# Nanobody mutations against a methyltransferase DNA-binding domain protein

The target was a methylated-DNA-[protein]-cysteine S-methyltransferase DNA binding domain-containing protein from Actinomycetes.

Target sequence: MSDRIDPELYAEHVLSCVEQVPRGRVTTYGAIAEVVGAHLGGGGPRQVGSIMASYGGPVPWWRVVRADGSLPASHHDEARQAYLEEGTPLRPSGSVDIRKAFWRPPEIG

Starting nanobody (numbered sequentially, not by an antibody scheme): QVQLQESGGGLVQAGGSLRLSCAASGSDSSIFSAGWYRQAPGKQREFVAISTRRYIRYAGSVKGRFTISRDNAKNTVYLQMNSLEPEDTAVYYCNVLIGLRDYWGQGTQVTVSA

All structures and changes in binding described here were predicted, and none was measured.

## Design 1: R53K and L97M

The first design changed R53 in CDR2 and L97 in CDR3. The starting nanobody could not be placed reliably on the target, so neither residue had known partners.

Together, the mutations were predicted to stabilize the complex, and this design became the current lead. M97 lay against the target's helical residues E12 and H13, while K53 made no lasting contact. Flexible methionine may have suited that surface, although its effect could not be separated from that of R53K.

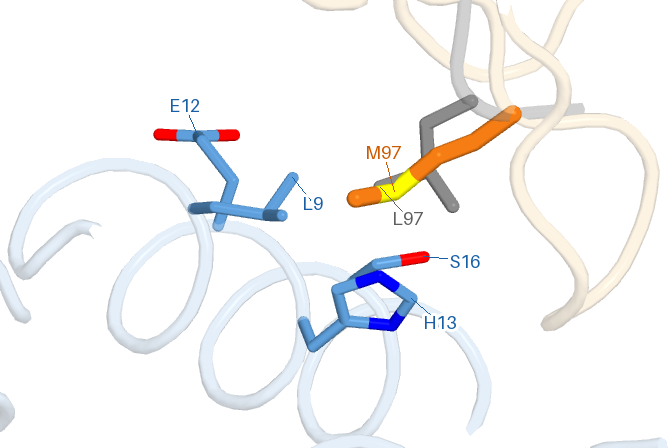
L97M near target residues L9, E12, H13 and S16, with the old side chain gray, the new one orange and the target blue. Each close-up shows one of several predicted models, with close polar atoms joined by dashes; only those that persist from model to model count as bonds in the text.

## Design 2: L100Y

In the current lead, L100 of CDR3 nestled against the target's C17, Q20, P106 and I108, where a helix meets a loop.

Tyrosine here was predicted to destabilize the complex, and the mutation was dropped. The model no longer settled on a dependable binding position. Perhaps CDR3, as it then stood, could not accommodate the larger ring.

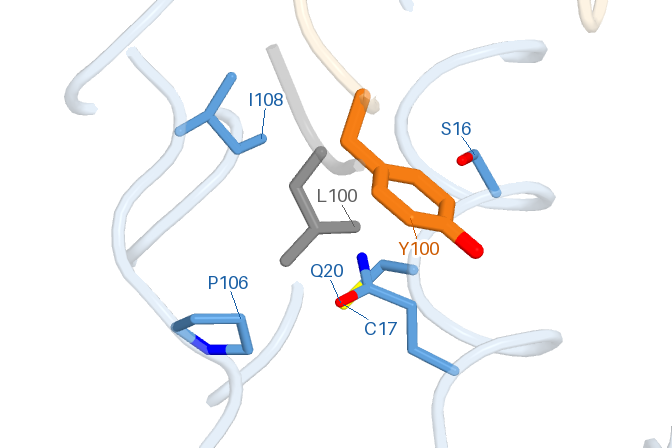
L100Y with target residues S16, C17, Q20, P106 and I108.

## Design 3: R57N and L100G

R57 in CDR2 only grazed the target's E8 and Y55. It became asparagine, while L100, with its contacts around the target's P106 and I108, became glycine.

The pair was predicted to destabilize the complex greatly and was discarded. The binding position was again uncertain. Losing leucine's nonpolar surface and loosening the backbone could have been costly, but so could removing a positive charge near an acidic residue.

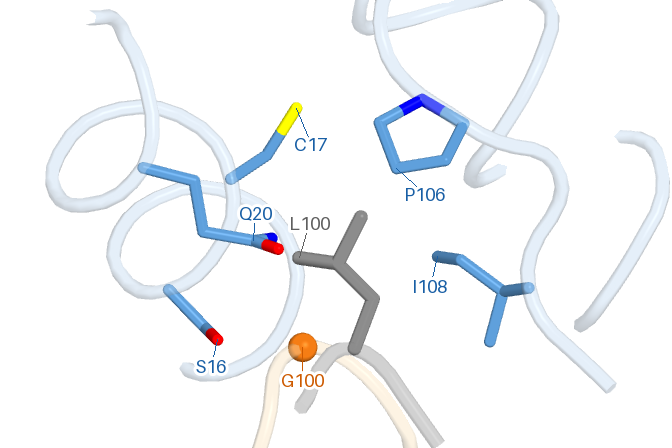
L100G with target residues S16, C17, Q20, P106 and I108.

## Design 4: R54K and L100H

R54 in CDR2 formed a salt bridge with the target's E19 and leaned on its P58 and V59. Its change to lysine was combined with histidine in place of the L100 side chain beside the target's Q20 and P106.

The prediction was a destabilized complex, so the current lead stayed. No trustworthy arrangement emerged. Lysine keeps the charge but lacks arginine's broad, flat tip, and histidine is more polar than leucine, so either change might have mattered.

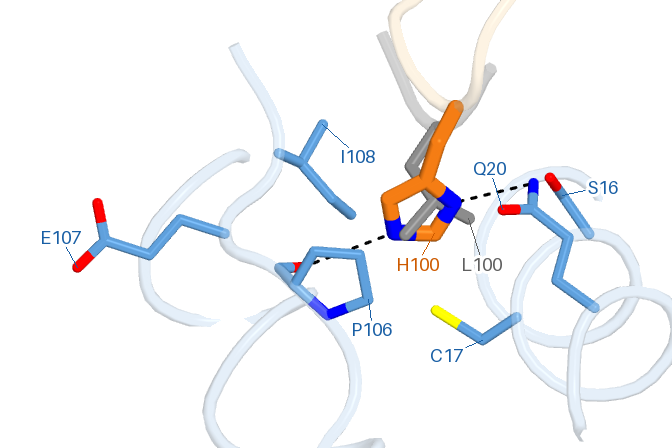
L100H with target residues S16, C17, Q20, P106, E107 and I108.

## Design 5: G99P and L100Y

G99 in CDR3 made a backbone hydrogen bond to the target's Q20. It became proline, and its neighbor L100, which met the target's C17, Q20, P106 and I108, became tyrosine.

This combination was predicted to stabilize the complex and became the current lead. P99 only brushed Q20, but Y100 rested on Q20 and P106 and formed a backbone-to-backbone hydrogen bond with the target's G109. The nanobody's Y37 also reached the target's D6.

Design 2 differed only in retaining G99, so proline made the difference when tyrosine was present. Its ring restricts the backbone and probably held CDR3 in a shape that suited Y100.

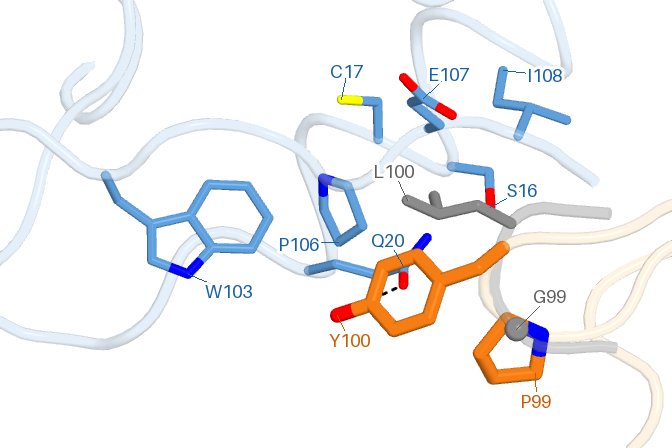
G99P and L100Y with target residues including Q20, P106 and I108.

## Design 6: R54S

By now R54 formed salt bridges with the target's E12 and E19 and lay along its L15, P58 and V59.

Shortening it to serine was predicted to destabilize the complex, and arginine was retained. S54 hydrogen-bonded to E19 and the backbone of P58, while the nanobody's S33 and T52 lost their packing against E12. New hydrogen bonds, including ones from the nanobody's Y37 and T52, apparently could not replace a long, positive side chain on this acidic patch.

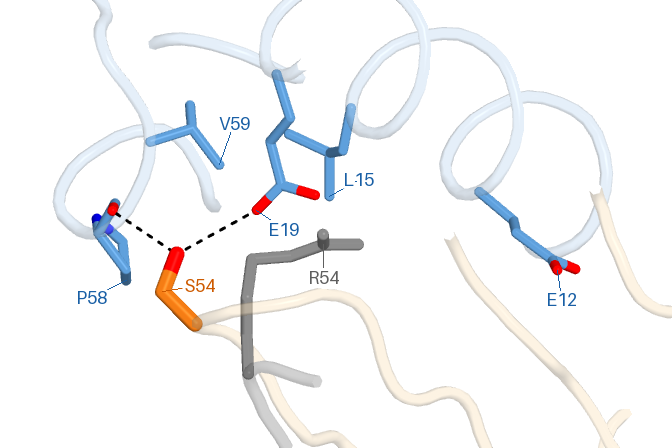
R54S with target residues E12, L15, E19, P58 and V59.

## Design 7: F32N

F32 in CDR1 rested against the target's Q20 and was replaced by the smaller, polar asparagine.

The mutation was predicted to stabilize the complex, giving a new current lead. N32 had no persistent partner on the target, so the contacts did not explain the gain. The ring may simply have been awkwardly placed in this binding arrangement.

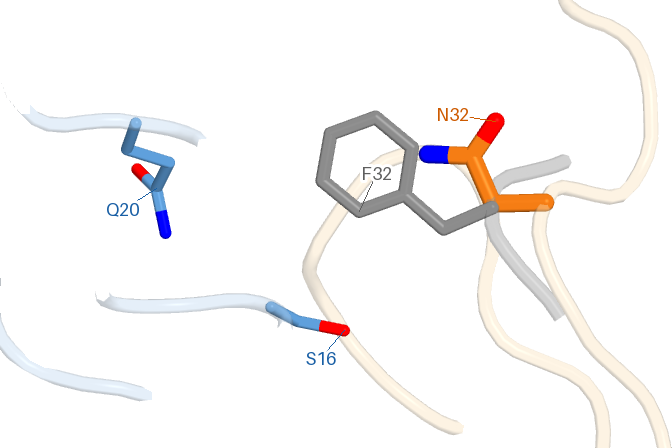
F32N with target residues S16 and Q20.

## Design 8: N95L

N95, at the base of CDR3, made only glancing contact with the target's L9.

With leucine there, the complex was predicted to be strongly destabilized, and the mutation was not kept. L95 came no more firmly against L9. The nanobody's M97 traded contact with the target's S16 for E12, and its N32 and Y37 gained hydrogen bonds. Leucine may have disturbed the loop without gaining useful packing, but these small changes hardly explained so large a loss.

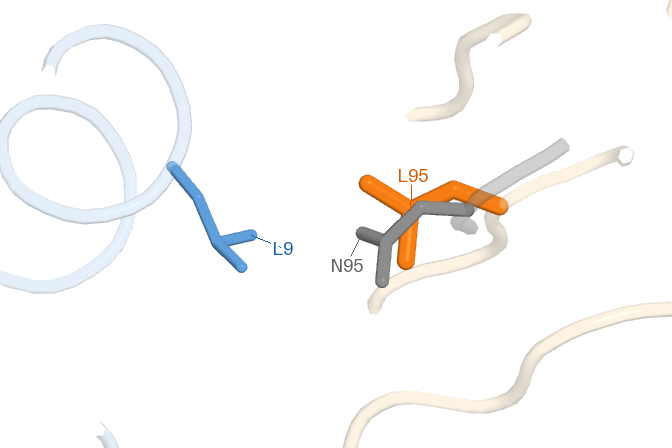
N95L beside target residue L9.

## Design 9: I50V

I50 in CDR2 sat against the target's E12. Valine shortened it by one carbon.

This trimming was predicted to destabilize the complex, so isoleucine stayed. V50 still touched E12, but the nanobody's S33 and T52 lost their contacts with that glutamate, while its Y55 and R57 gained polar ones. The extra carbon probably helped maintain the fit of neighboring residues around E12.

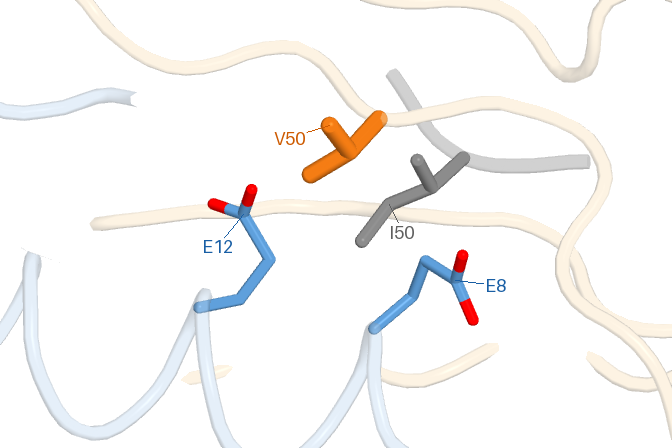
I50V with target residues E8 and E12.

## Design 10: D28T and N32F

Neither D28 nor N32, both in CDR1, had steady contact with the target. This design removed the charge at 28 and restored phenylalanine at 32.

A large destabilization of the complex was predicted, and the current lead was unchanged. T28 stayed clear of the target, and F32 met its E19. The nanobody's Y55 lost the target's L15, while its R45 gained a salt bridge to D6. Undoing design 7 probably accounted for part of the loss, and D28T may have added an indirect effect on CDR1.

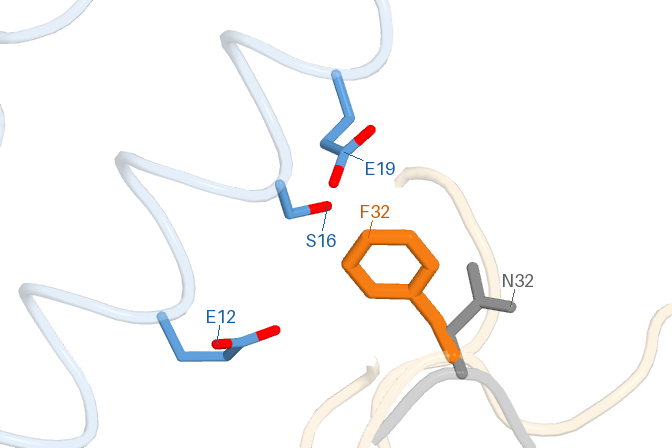
N32F with target residues E12, S16 and E19.

## Design 11: D28T, N32F and N95L

The same changes to the non-contacting D28 and N32 were joined by leucine at position 95, where asparagine skimmed the target's L9.

The three were predicted to destabilize the complex severely and were set aside. Yet L95 now pressed against L9, and F32 against the target's S16 and E19, while T28 still touched nothing. As in design 8, M97 exchanged the target's S16 for E12. The added packing did not account for the outcome, and more contact evidently need not mean better predicted binding.

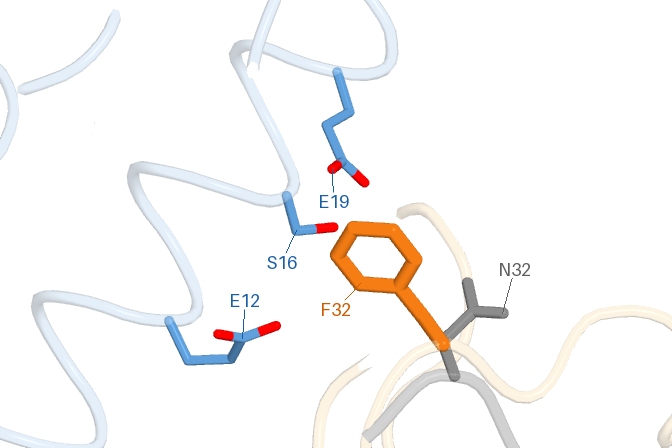
N32F with target residues E12, S16 and E19.

## Design 12: N32F, N95L and I98P

Here N32F and N95L were combined with proline at CDR3 position 98. Neither N32 nor I98 held a steady contact, and N95 lightly touched the target's L9.

This set was predicted to stabilize the complex and took over as the current lead. The nanobody shifted on the target. F32 spread across the target's L15, S16, E19 and V59, L95 fitted against L9, and P98 just reached S16. The nanobody's K53 gained contact with E19 and its T52 a hydrogen bond to E12, while R54 gave up E12 and L15.

Consecutive prolines may have reshaped CDR3 so that both hydrophobic side chains could settle. However, this design differed from design 11 in keeping D28 as well as adding P98, so proline could not take sole credit.

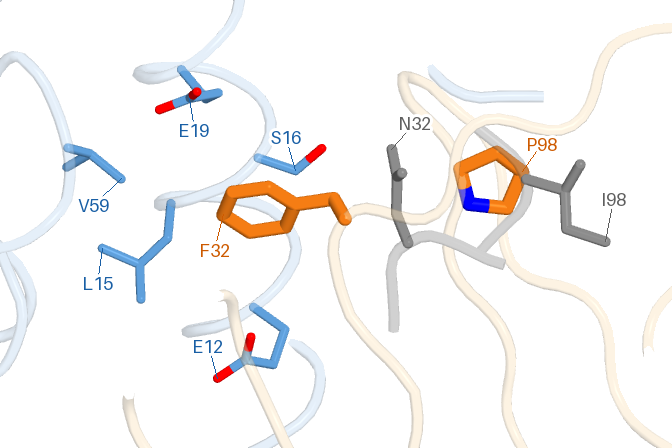
N32F and I98P with target residues E12, L15, S16, E19 and V59.

## Design 13: L95Q, P99K and Y100G

Three CDR3 residues changed. L95 had lain against the target's L9, P99 against Q20, and Y100 against Q20 and P106, with its backbone bonded to G109.

The mutations were predicted to destabilize the complex sharply, and none was carried forward. Q95 kept only faint contact with L9, K99 had no steady partner, and G100 merely skimmed the target's H13, S16 and I108. F32 also lost the target's L15 and V59. Removing nonpolar surface and backbone rigidity together probably loosened the loop, though the individual costs were unknown.

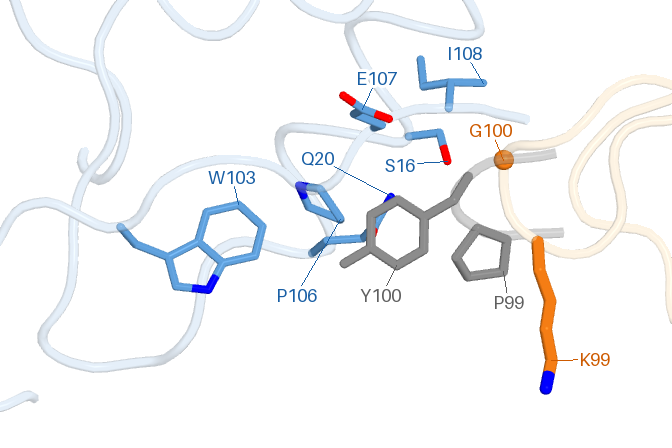
P99K and Y100G with target residues including Q20, P106 and I108.

## Design 14: P98A, Y100W and D102W

In CDR3, P98 brushed the target's S16, Y100 engaged Q20, P106 and G109, and D102 hydrogen-bonded to H13 and H39. Alanine replaced the proline, and tryptophans replaced the other two.

The complex was predicted to be greatly destabilized, and the design was rejected. Its position on the target could not be established. Crowding by the bulky rings, loss of aspartate's hydrogen bonds and a more flexible loop were all plausible causes.

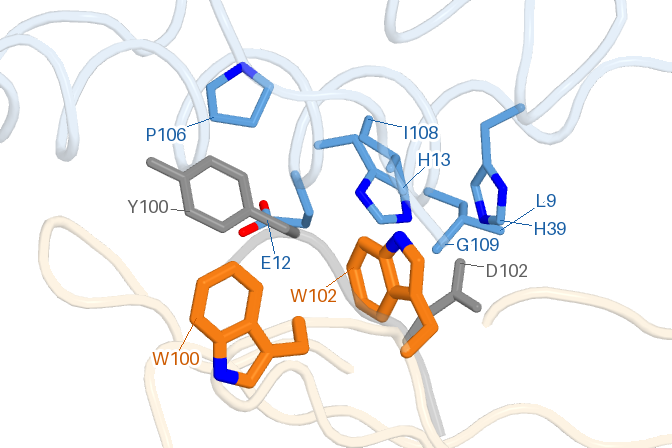
Y100W and D102W, laid onto the earlier design's pose, with target residues including H13, H39, P106 and G109.

## Design 15: P99N

P99, which rested on the target's Q20, was changed on its own to asparagine.

This single mutation was predicted to destabilize the complex strongly, so proline remained. N99 scarcely met Q20. Y100 gained contact with the target's C17 and I108 but lost its backbone bond to G109, and the nanobody's K53 and M97 each lost packing too. Together with designs 2 and 5, this suggested that proline mattered largely by positioning the loop and its tyrosine.

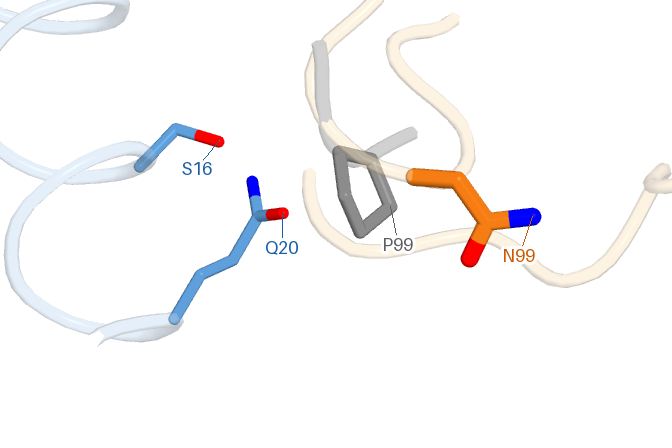
P99N with target residues S16 and Q20.

## Design 16: R57W

R57 in CDR2 formed a salt bridge with the target's E12 and lay against the target's Y55.

Tryptophan was predicted to destabilize the complex, and the current lead was kept. W57 covered the target's E8, A11, L15 and Y55, and R54 regained a salt bridge to E19. However, the bridge from position 57 was gone, and F32 lost the target's L15, E19 and V59. The new ring seemed to gain its packing at the expense of a charge pair and the fit of CDR1.

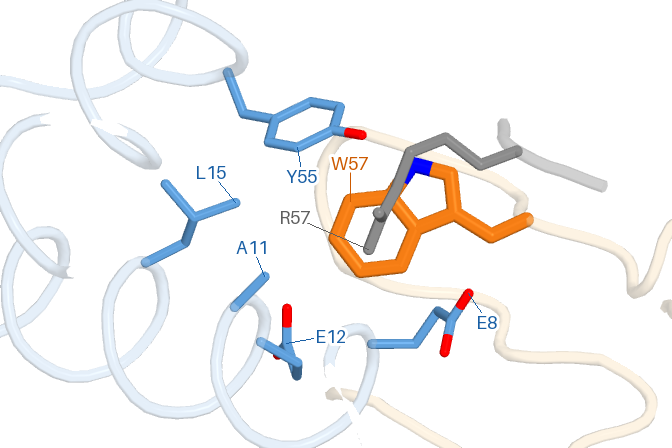
R57W with target residues E8, A11, E12, L15 and Y55.

## The best design

Design 12 was the best overall. It carried R53K, N95L, L97M, I98P, G99P and L100Y, with position 32 back at its original phenylalanine. Its interface was modelled with confidence, and its complex was predicted to be far more stable than the starting one.

Final nanobody sequence: QVQLQESGGGLVQAGGSLRLSCAASGSDSSIFSAGWYRQAPGKQREFVAISTKRYIRYAGSVKGRFTISRDNAKNTVYLQMNSLEPEDTAVYYCLVMPPYRDYWGQGTQVTVSA

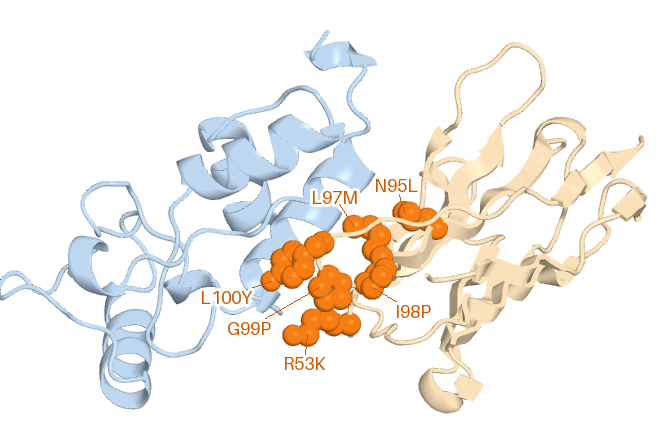
The final complex, with the target pale blue, the nanobody pale orange and side chains that differ from the start as orange spheres.

## What this target wants from a binder

The predictions favored positive and hydrogen-bonding side chains facing the target's acidic helix. In the best design, the nanobody's R57 paired with E12, supported by hydrogen bonds from S33 and T52 and packing from I50. K53 paired with E19, and R54 lay against the target's P58.

Nonpolar residues covered the neighboring surface. The nanobody's L95, M97 and W104 gathered around the target's L9, while F32 reached L15 and V59. L95 and F32 appeared in an improved design only together, alongside P98, so neither looked useful in every setting.

In CDR3, the clearest preference was for proline at 99 beside tyrosine at 100, against the target's Q20, P106 and G109. D102 supplied a small, acidic partner for the target's H13 and H39, although it was never changed alone.

The predictions argued against replacing P99, shrinking I50 or R54, and exchanging R57 for a bulky aromatic residue. Designs with glycine, histidine or tryptophan at 100, or threonine at 28, also fared poorly, though always with other mutations. Overall, the predictions favored a constrained CDR3 and well-placed charges over simply adding contacts.